The target is the carboxypeptidase-like regulatory domain-containing protein from Kordia.

Target sequence: MKKSYLLLIISLIISEISAQTISNGMYFVQKKDIGFQVEVFEFYGTDKFAYVDSGCQGTSFGKGSYQITDDDSLVLTFESDYTSKLHKDYHIQTNASDNLEIDLTIIDEEVPLPGVSVLIKEQNKEFIGDFDGNVNTIINKPTSQITLEIRYVGYHPIEISIPKEASKVSGKISFGYLNSIPKNEKMSFKILKIKNSRITFESVTRSRTFKKVNQWQLARKVKKHMPDFYEKMYADFF

Starting minibinder: MLSPEEIEEVVKKYLKEHNLSHLYRGVAAWALKQGLVFKKKGLDVTEEVVKEFIRDVLDKAAQNPGRYGELLEQ

All structures and outcomes here are computed predictions, untested by experiment.

## Step 1: L36G and F38L

According to the structural model, L36G with F38L decreases binding. Both sit in binder helix 2. L36 rests against target V111, P112, P114 and F131, and glycine keeps none of these contacts. F38 reaches target I34, F36 and C56, while leucine reaches only F36. Lost hydrophobic contact is the likely cost, and the starting sequence remains the working design.

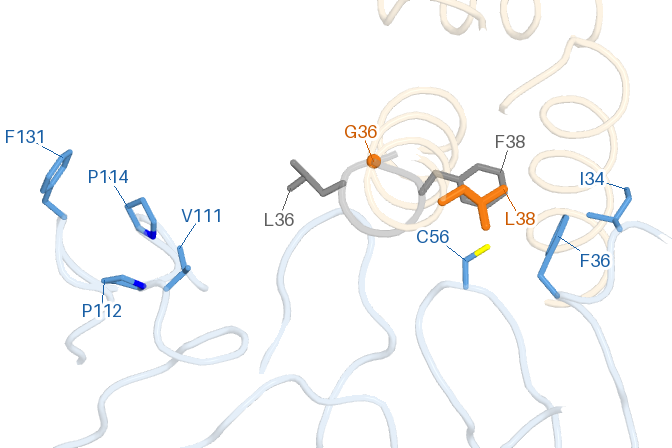
L36G and F38L near target F36, V111 and F131, with old side chains gray, new ones orange and target residues blue. Dashes in these pictures mark polar contacts in a single prediction; the text goes by what most predictions agree on, which may be fewer bonds.

## Step 2: A29P and D56N

With A29P and D56N on the binder, predicted binding goes up. In helix 2, proline keeps alanine's packing and backbone hydrogen bond with target Y152. In helix 3, asparagine gives up a salt bridge to target K31, but binder K60 also stops sitting near that like charge. The contacts do not clearly explain the gain. Both changes carry forward.

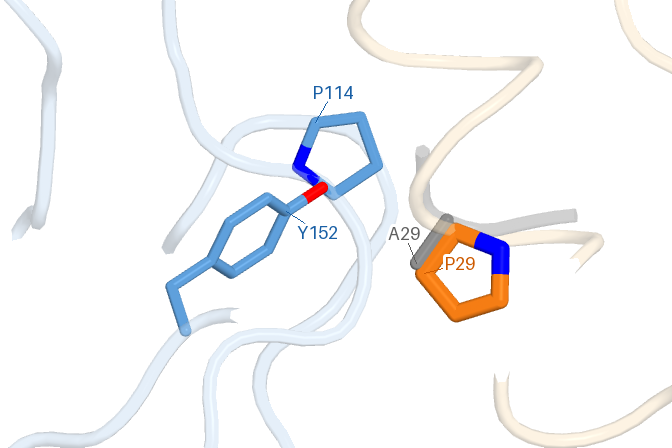
A29P beside target P114 and Y152.

## Step 3: K33E and F38V

For predicted binding, K33E with F38V is severely detrimental. K33, in helix 2, forms a salt bridge with target D108, hydrogen bonds to Y155 and the C56 backbone, and lies along V111, L113, P114 and Y152. Glutamate reverses the charge and loses nearly all of this. Valine at 38 only grazes target C56, and the whole binder shifts. The pair is dropped.

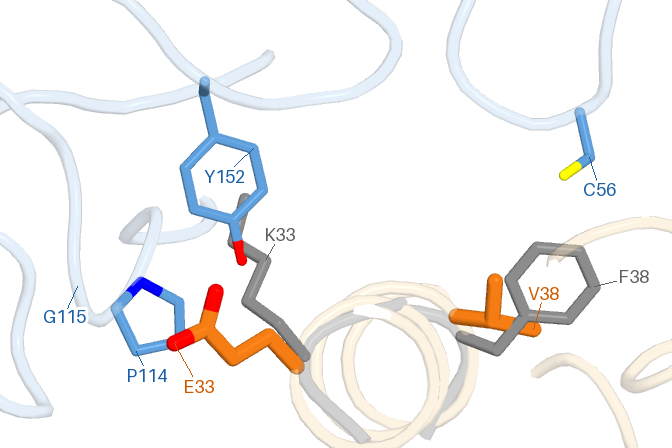
K33E and F38V near target C56 and Y152, with the old binder laid onto the new pose.

## Step 4: Q34E and E70R

Q34E and E70R make the binder bind worse in the model, so neither is kept. Residue 34, in helix 2, touches target C56 either way, and residue 70, in helix 4, has no lasting contact. Binder K33 loses touch with target P114, but the cause is unclear.

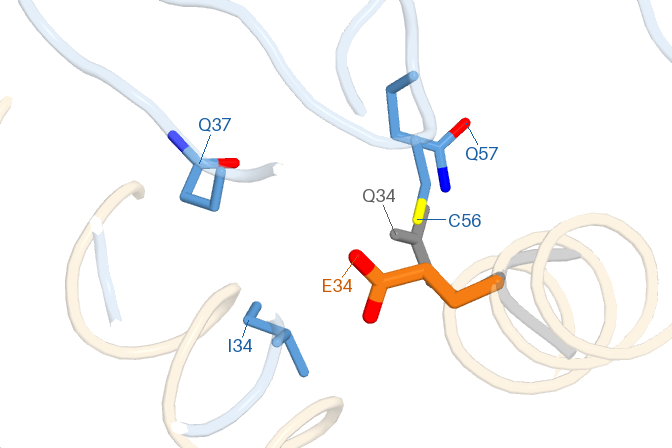
Q34E near target C56 and Q57.

## Step 5: E52P and Y68D

With E52P and Y68D, the binder is predicted to fall far below the working design, and both are discarded. E52, in helix 3, had a salt bridge to target R206, and loop residue Y68 covered target V153 and G154. The new placement is too uncertain to read contacts from. Proline may disturb the helix, and aspartate may suit a nonpolar patch poorly.

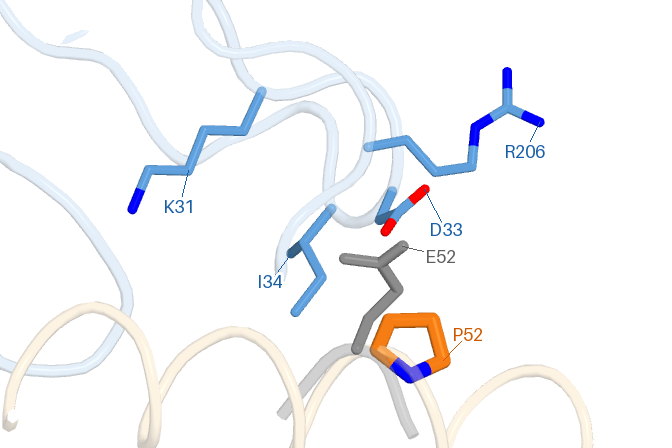
E52P near target D33, I34 and R206.

## Step 6: Q63E

According to the model, Q63E increases binding. This helix 3 residue keeps its backbone hydrogen bond to target S188 and its contact with F189, and adds a salt bridge to R208. Binder L58 and D59 also gain contacts with target T205. These gains apparently outweigh the nearby negative charge of target E39, and E63 joins the working design.

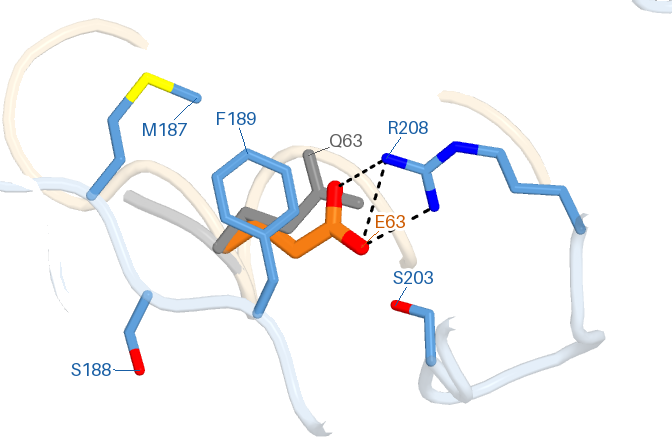
Q63E beside target S188, F189 and R208.

## Step 7: F38Y

With F38Y on the binder, predicted binding is about level. The ring still meets target C56, trading I34 for F36, and the added hydroxyl finds no hydrogen bond. Either aromatic residue seems to serve, and F38 stays.

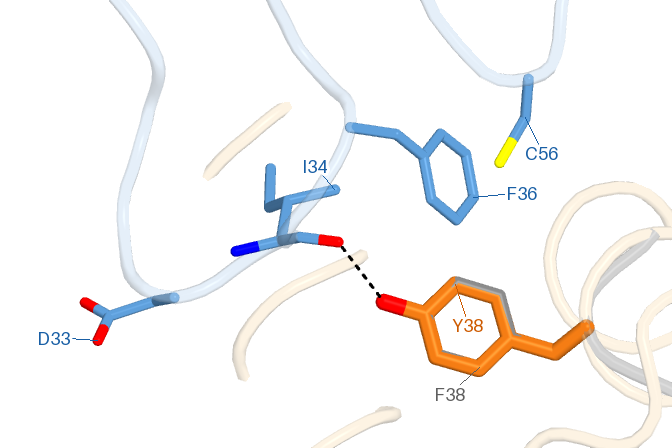
F38Y near target I34, F36 and C56.

## Step 8: K33L and L43E

For modelled binding, K33L with L43E is strongly detrimental. Leucine at 33 still touches target L113, P114 and Y152, but cannot form lysine's salt bridge or hydrogen bonds. In the loop after helix 2, glutamate loses L43's contact with target F36. Nonpolar bulk may be insufficient at 33, though either change could be responsible. Neither is kept.

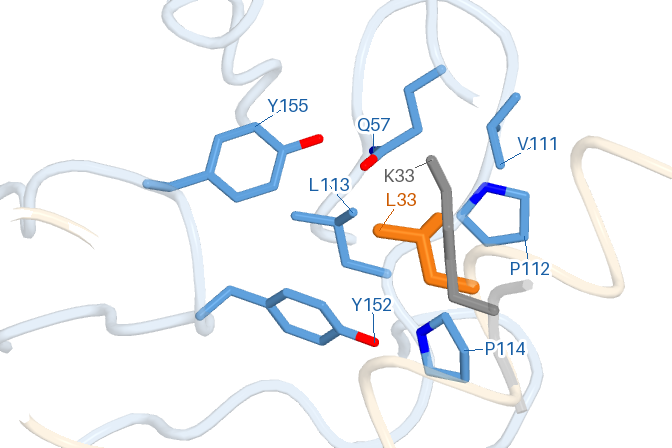
K33L among target L113, P114, Y152 and Y155.

## Step 9: P29A and Q34N

P29A and Q34N leave the binder's predicted binding about the same. Alanine loses proline's contact with target G115 but holds Y152, and asparagine touches target C56 as glutamine did. Proline therefore seems dispensable here. The working design is unchanged.

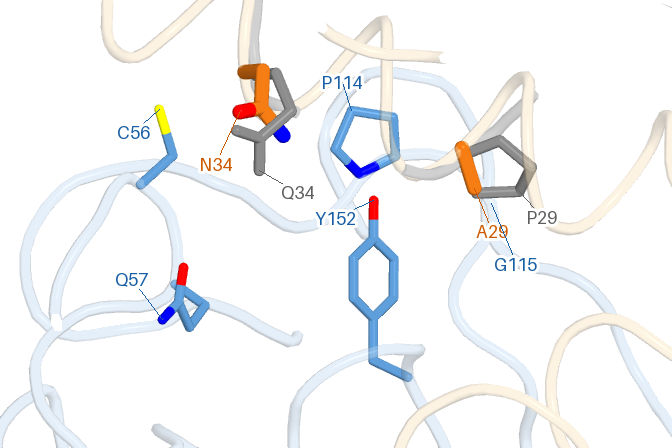
P29A and Q34N near target C56, G115 and Y152.

## Step 10: P29Y and A62N

With P29Y and A62N, the binder greatly underperforms the working design in the prediction. Tyrosine keeps the backbone bond to target Y152, but its ring meets P114, G115 and I128, and binder L32 loses target P114. Residue 62, in helix 3, only brushes the target either way. Crowding at 29 is one possible cause, and the pair is rejected.

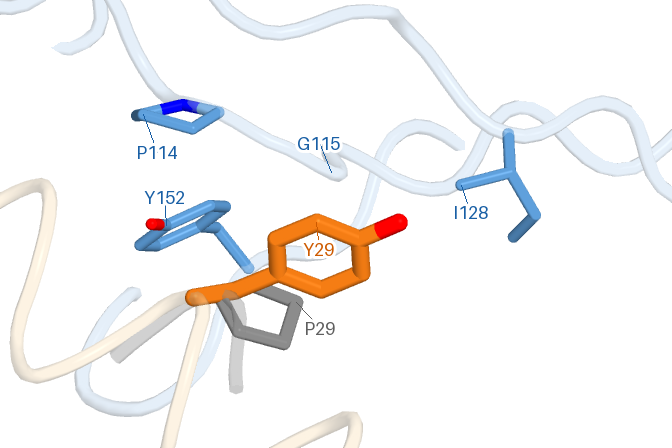
P29Y beside target P114, G115, I128 and Y152.

## Step 11: R55K and R67Q

According to the model, R55K with R67Q increases binding. In helix 3, lysine still lies against target T205 and R206, without arginine's close approach of like charges. In the loop before helix 4, glutamine loses a salt bridge to target D53, keeps the hydrogen bonds to S60 and G154, and adds another to the G154 backbone. Either change could help, and both carry forward.

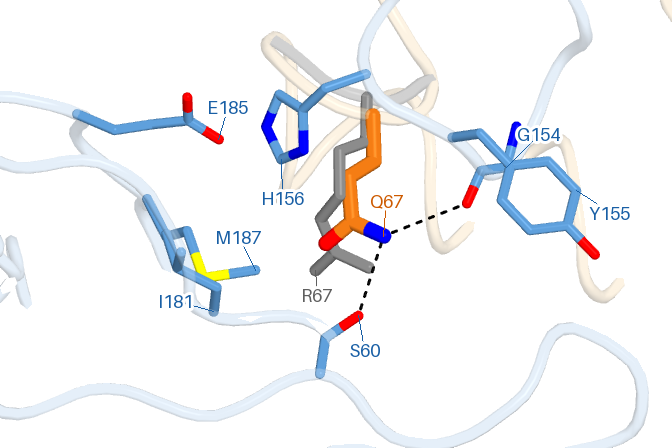
R67Q near target S60, G154 and H156.

## Step 12: L36Q and Q67K

With L36Q and Q67K on the binder, predicted binding goes down. Glutamine at 36 hydrogen bonds to the target F131 backbone but leaves V111 and P114, while binder K33 and K40 lose their bonds to the target backbone. Lysine at 67 lacks the extra bond to target G154. Both sites may suffer, and neither change is kept.

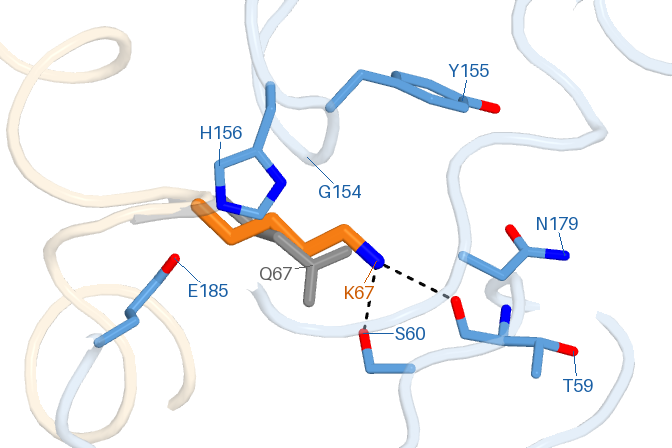
Q67K near target S60, G154 and Y155.

## Step 13: E63Y and Q67H

For predicted binding, E63Y with Q67H is detrimental. Tyrosine hydrogen bonds to target E39 and touches M187, but forfeits the R208 salt bridge. Histidine loses glutamine's bond to target S60 and its extra bond to G154. The new ring contacts apparently cannot compensate, so E63 and Q67 stay.

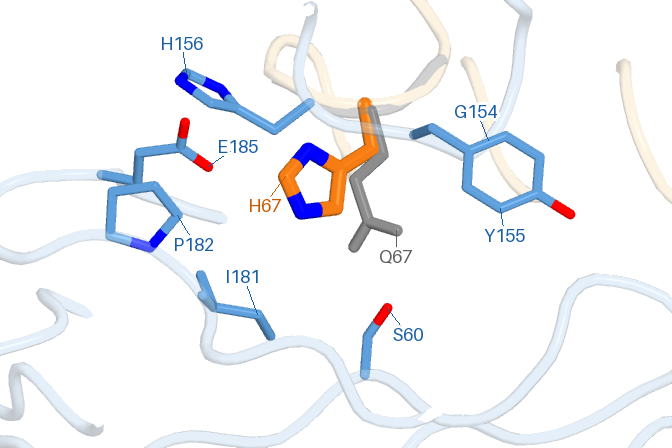
Q67H near target S60, G154 and H156.

## Step 14: K40R and Q67R

K40R and Q67R make the binder bind worse in the model. In helix 2, K40 hydrogen bonds to the target E110 backbone, whereas arginine merely rests on V111. R67 regains the salt bridge to target D53 but loses the extra G154 bond. The two lost hydrogen bonds may matter more, and the pair is dropped.

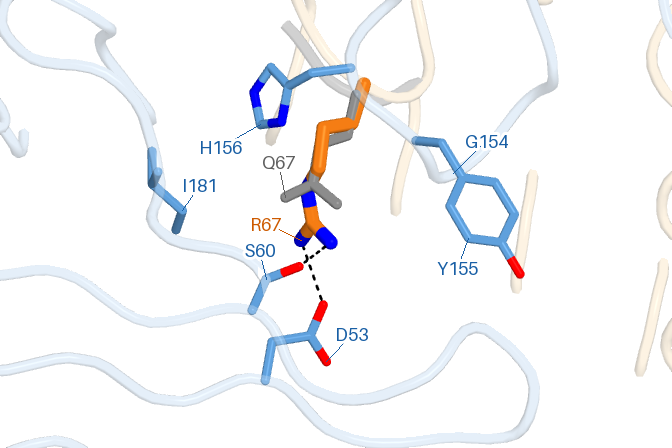
Q67R near target D53, S60 and G154.

## Step 15: P29A and Q67R

With P29A and Q67R, the binder is predicted to underperform the working design, which is retained. Alanine preserves the contacts with target Y152. Arginine now pairs with target E185, losing the S60 bond and the extra G154 bond. Since P29A seemed harmless in step 9, position 67 is the likelier cause.

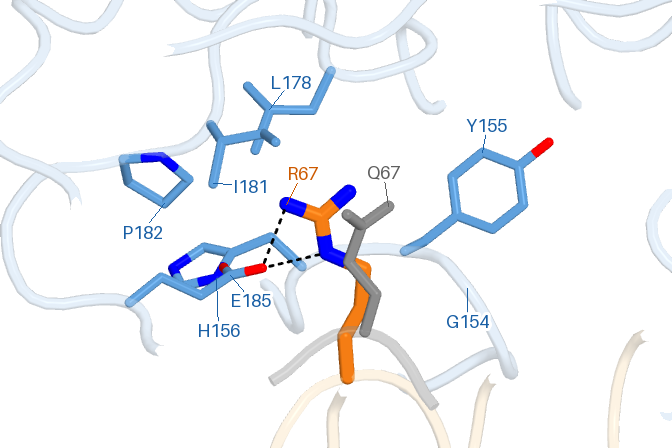
Q67R near target G154, Y155 and E185.

## Step 16: K40N and Q74W

According to the model, K40N with Q74W decreases binding. The shorter asparagine loses the bond to the target E110 backbone. At the binder's C-terminus, tryptophan gives up glutamine's hydrogen bond to target R151 and only skims E126. Either loss could explain the decline, and both changes are discarded.

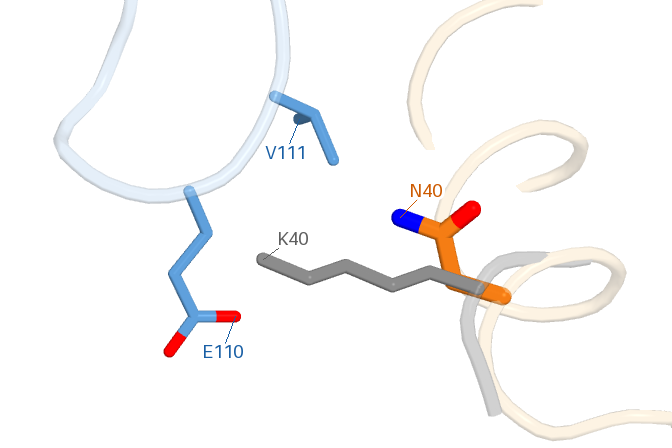
K40N near target E110 and V111.

## Step 17: V37E and L72S

With V37E and L72S on the binder, predicted binding falls sharply. V37, in helix 2, nestles against target C56 and V111. Glutamate loses C56 and brings negative charge near target D108, while binder K33 and K40 lose their bonds to the target backbone. L72, in helix 4, had little contact to lose, so V37E is the stronger suspect. Neither is kept.

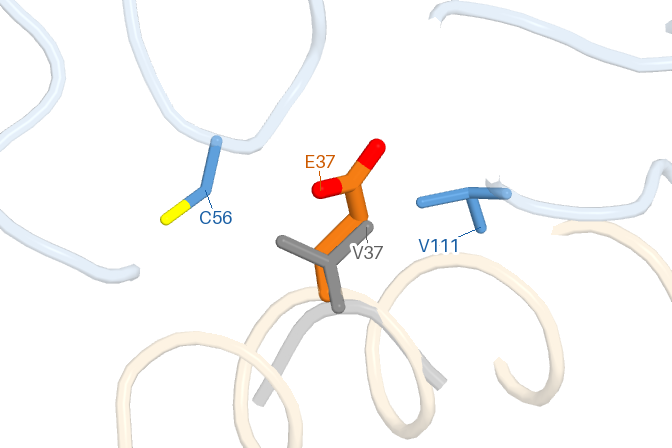
V37E beside target C56 and V111.

## Step 18: L36M and L58V

For modelled binding, L36M with L58V is detrimental. Methionine keeps leucine's partners and adds target P112, and valine in helix 3 adds target V204 to T205. Yet binder K33 and K40 again lose their bonds to the target backbone, which may outweigh the added packing. The pair is dropped.

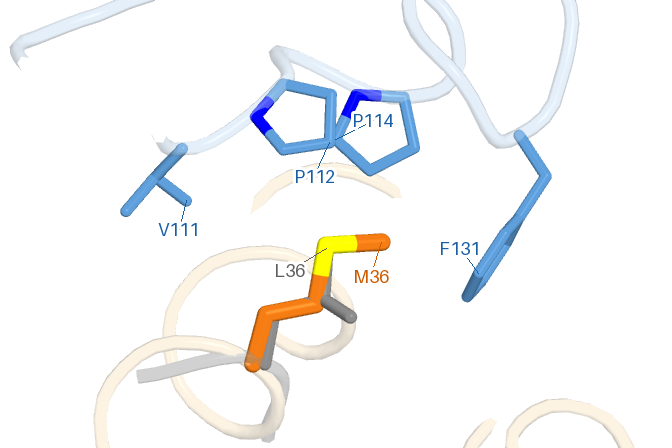
L36M among target V111, P112, P114 and F131.

## What the target wants

The best design comes from step 11. It carries A29P, R55K, D56N, Q63E and R67Q, and is predicted to bind far better than the start, in a confidently modelled complex.

Final binder: MLSPEEIEEVVKKYLKEHNLSHLYRGVAPWALKQGLVFKKKGLDVTEEVVKEFIKNVLDKAAENPGQYGELLEQ

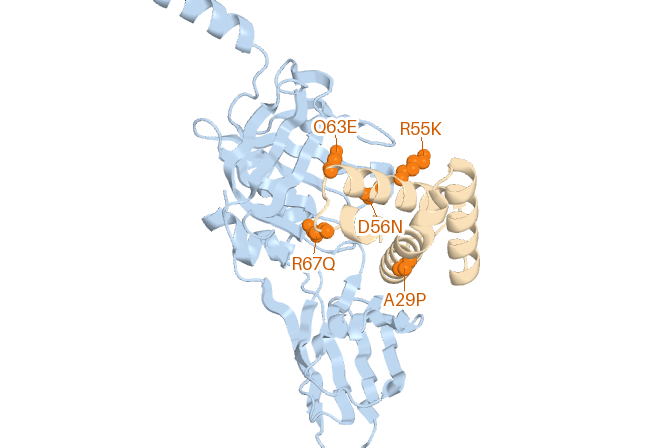
The final complex, with the target pale blue, the binder pale orange and side chains that differ from the start as orange spheres.

Along binder helix 2, the predictions favor lysine at 33 for target D108, Y155 and the C56 backbone, and lysine at 40 for the target E110 backbone. Around them, they favor a small residue at 29, leucine at 36, valine at 37 and an aromatic ring at 38, covering the target's largely nonpolar surface at F36, C56, V111, P114, F131 and Y152.

Further along the binder, they favor glutamate at 63 for target R208, the only gain traced to a single change, and glutamine at 67 for target S60 and G154. Binder E52 and D59 pair with target R206, Y68 covers V153 and Q74 bonds to R151, though none is tested alone.

The predictions argue against negative charge near target D108, bulk at binder position 29, stripping away hydrophobic side chains, and trading hydrogen bonds for extra packing. Most of these lessons come from paired changes, so they remain inferences.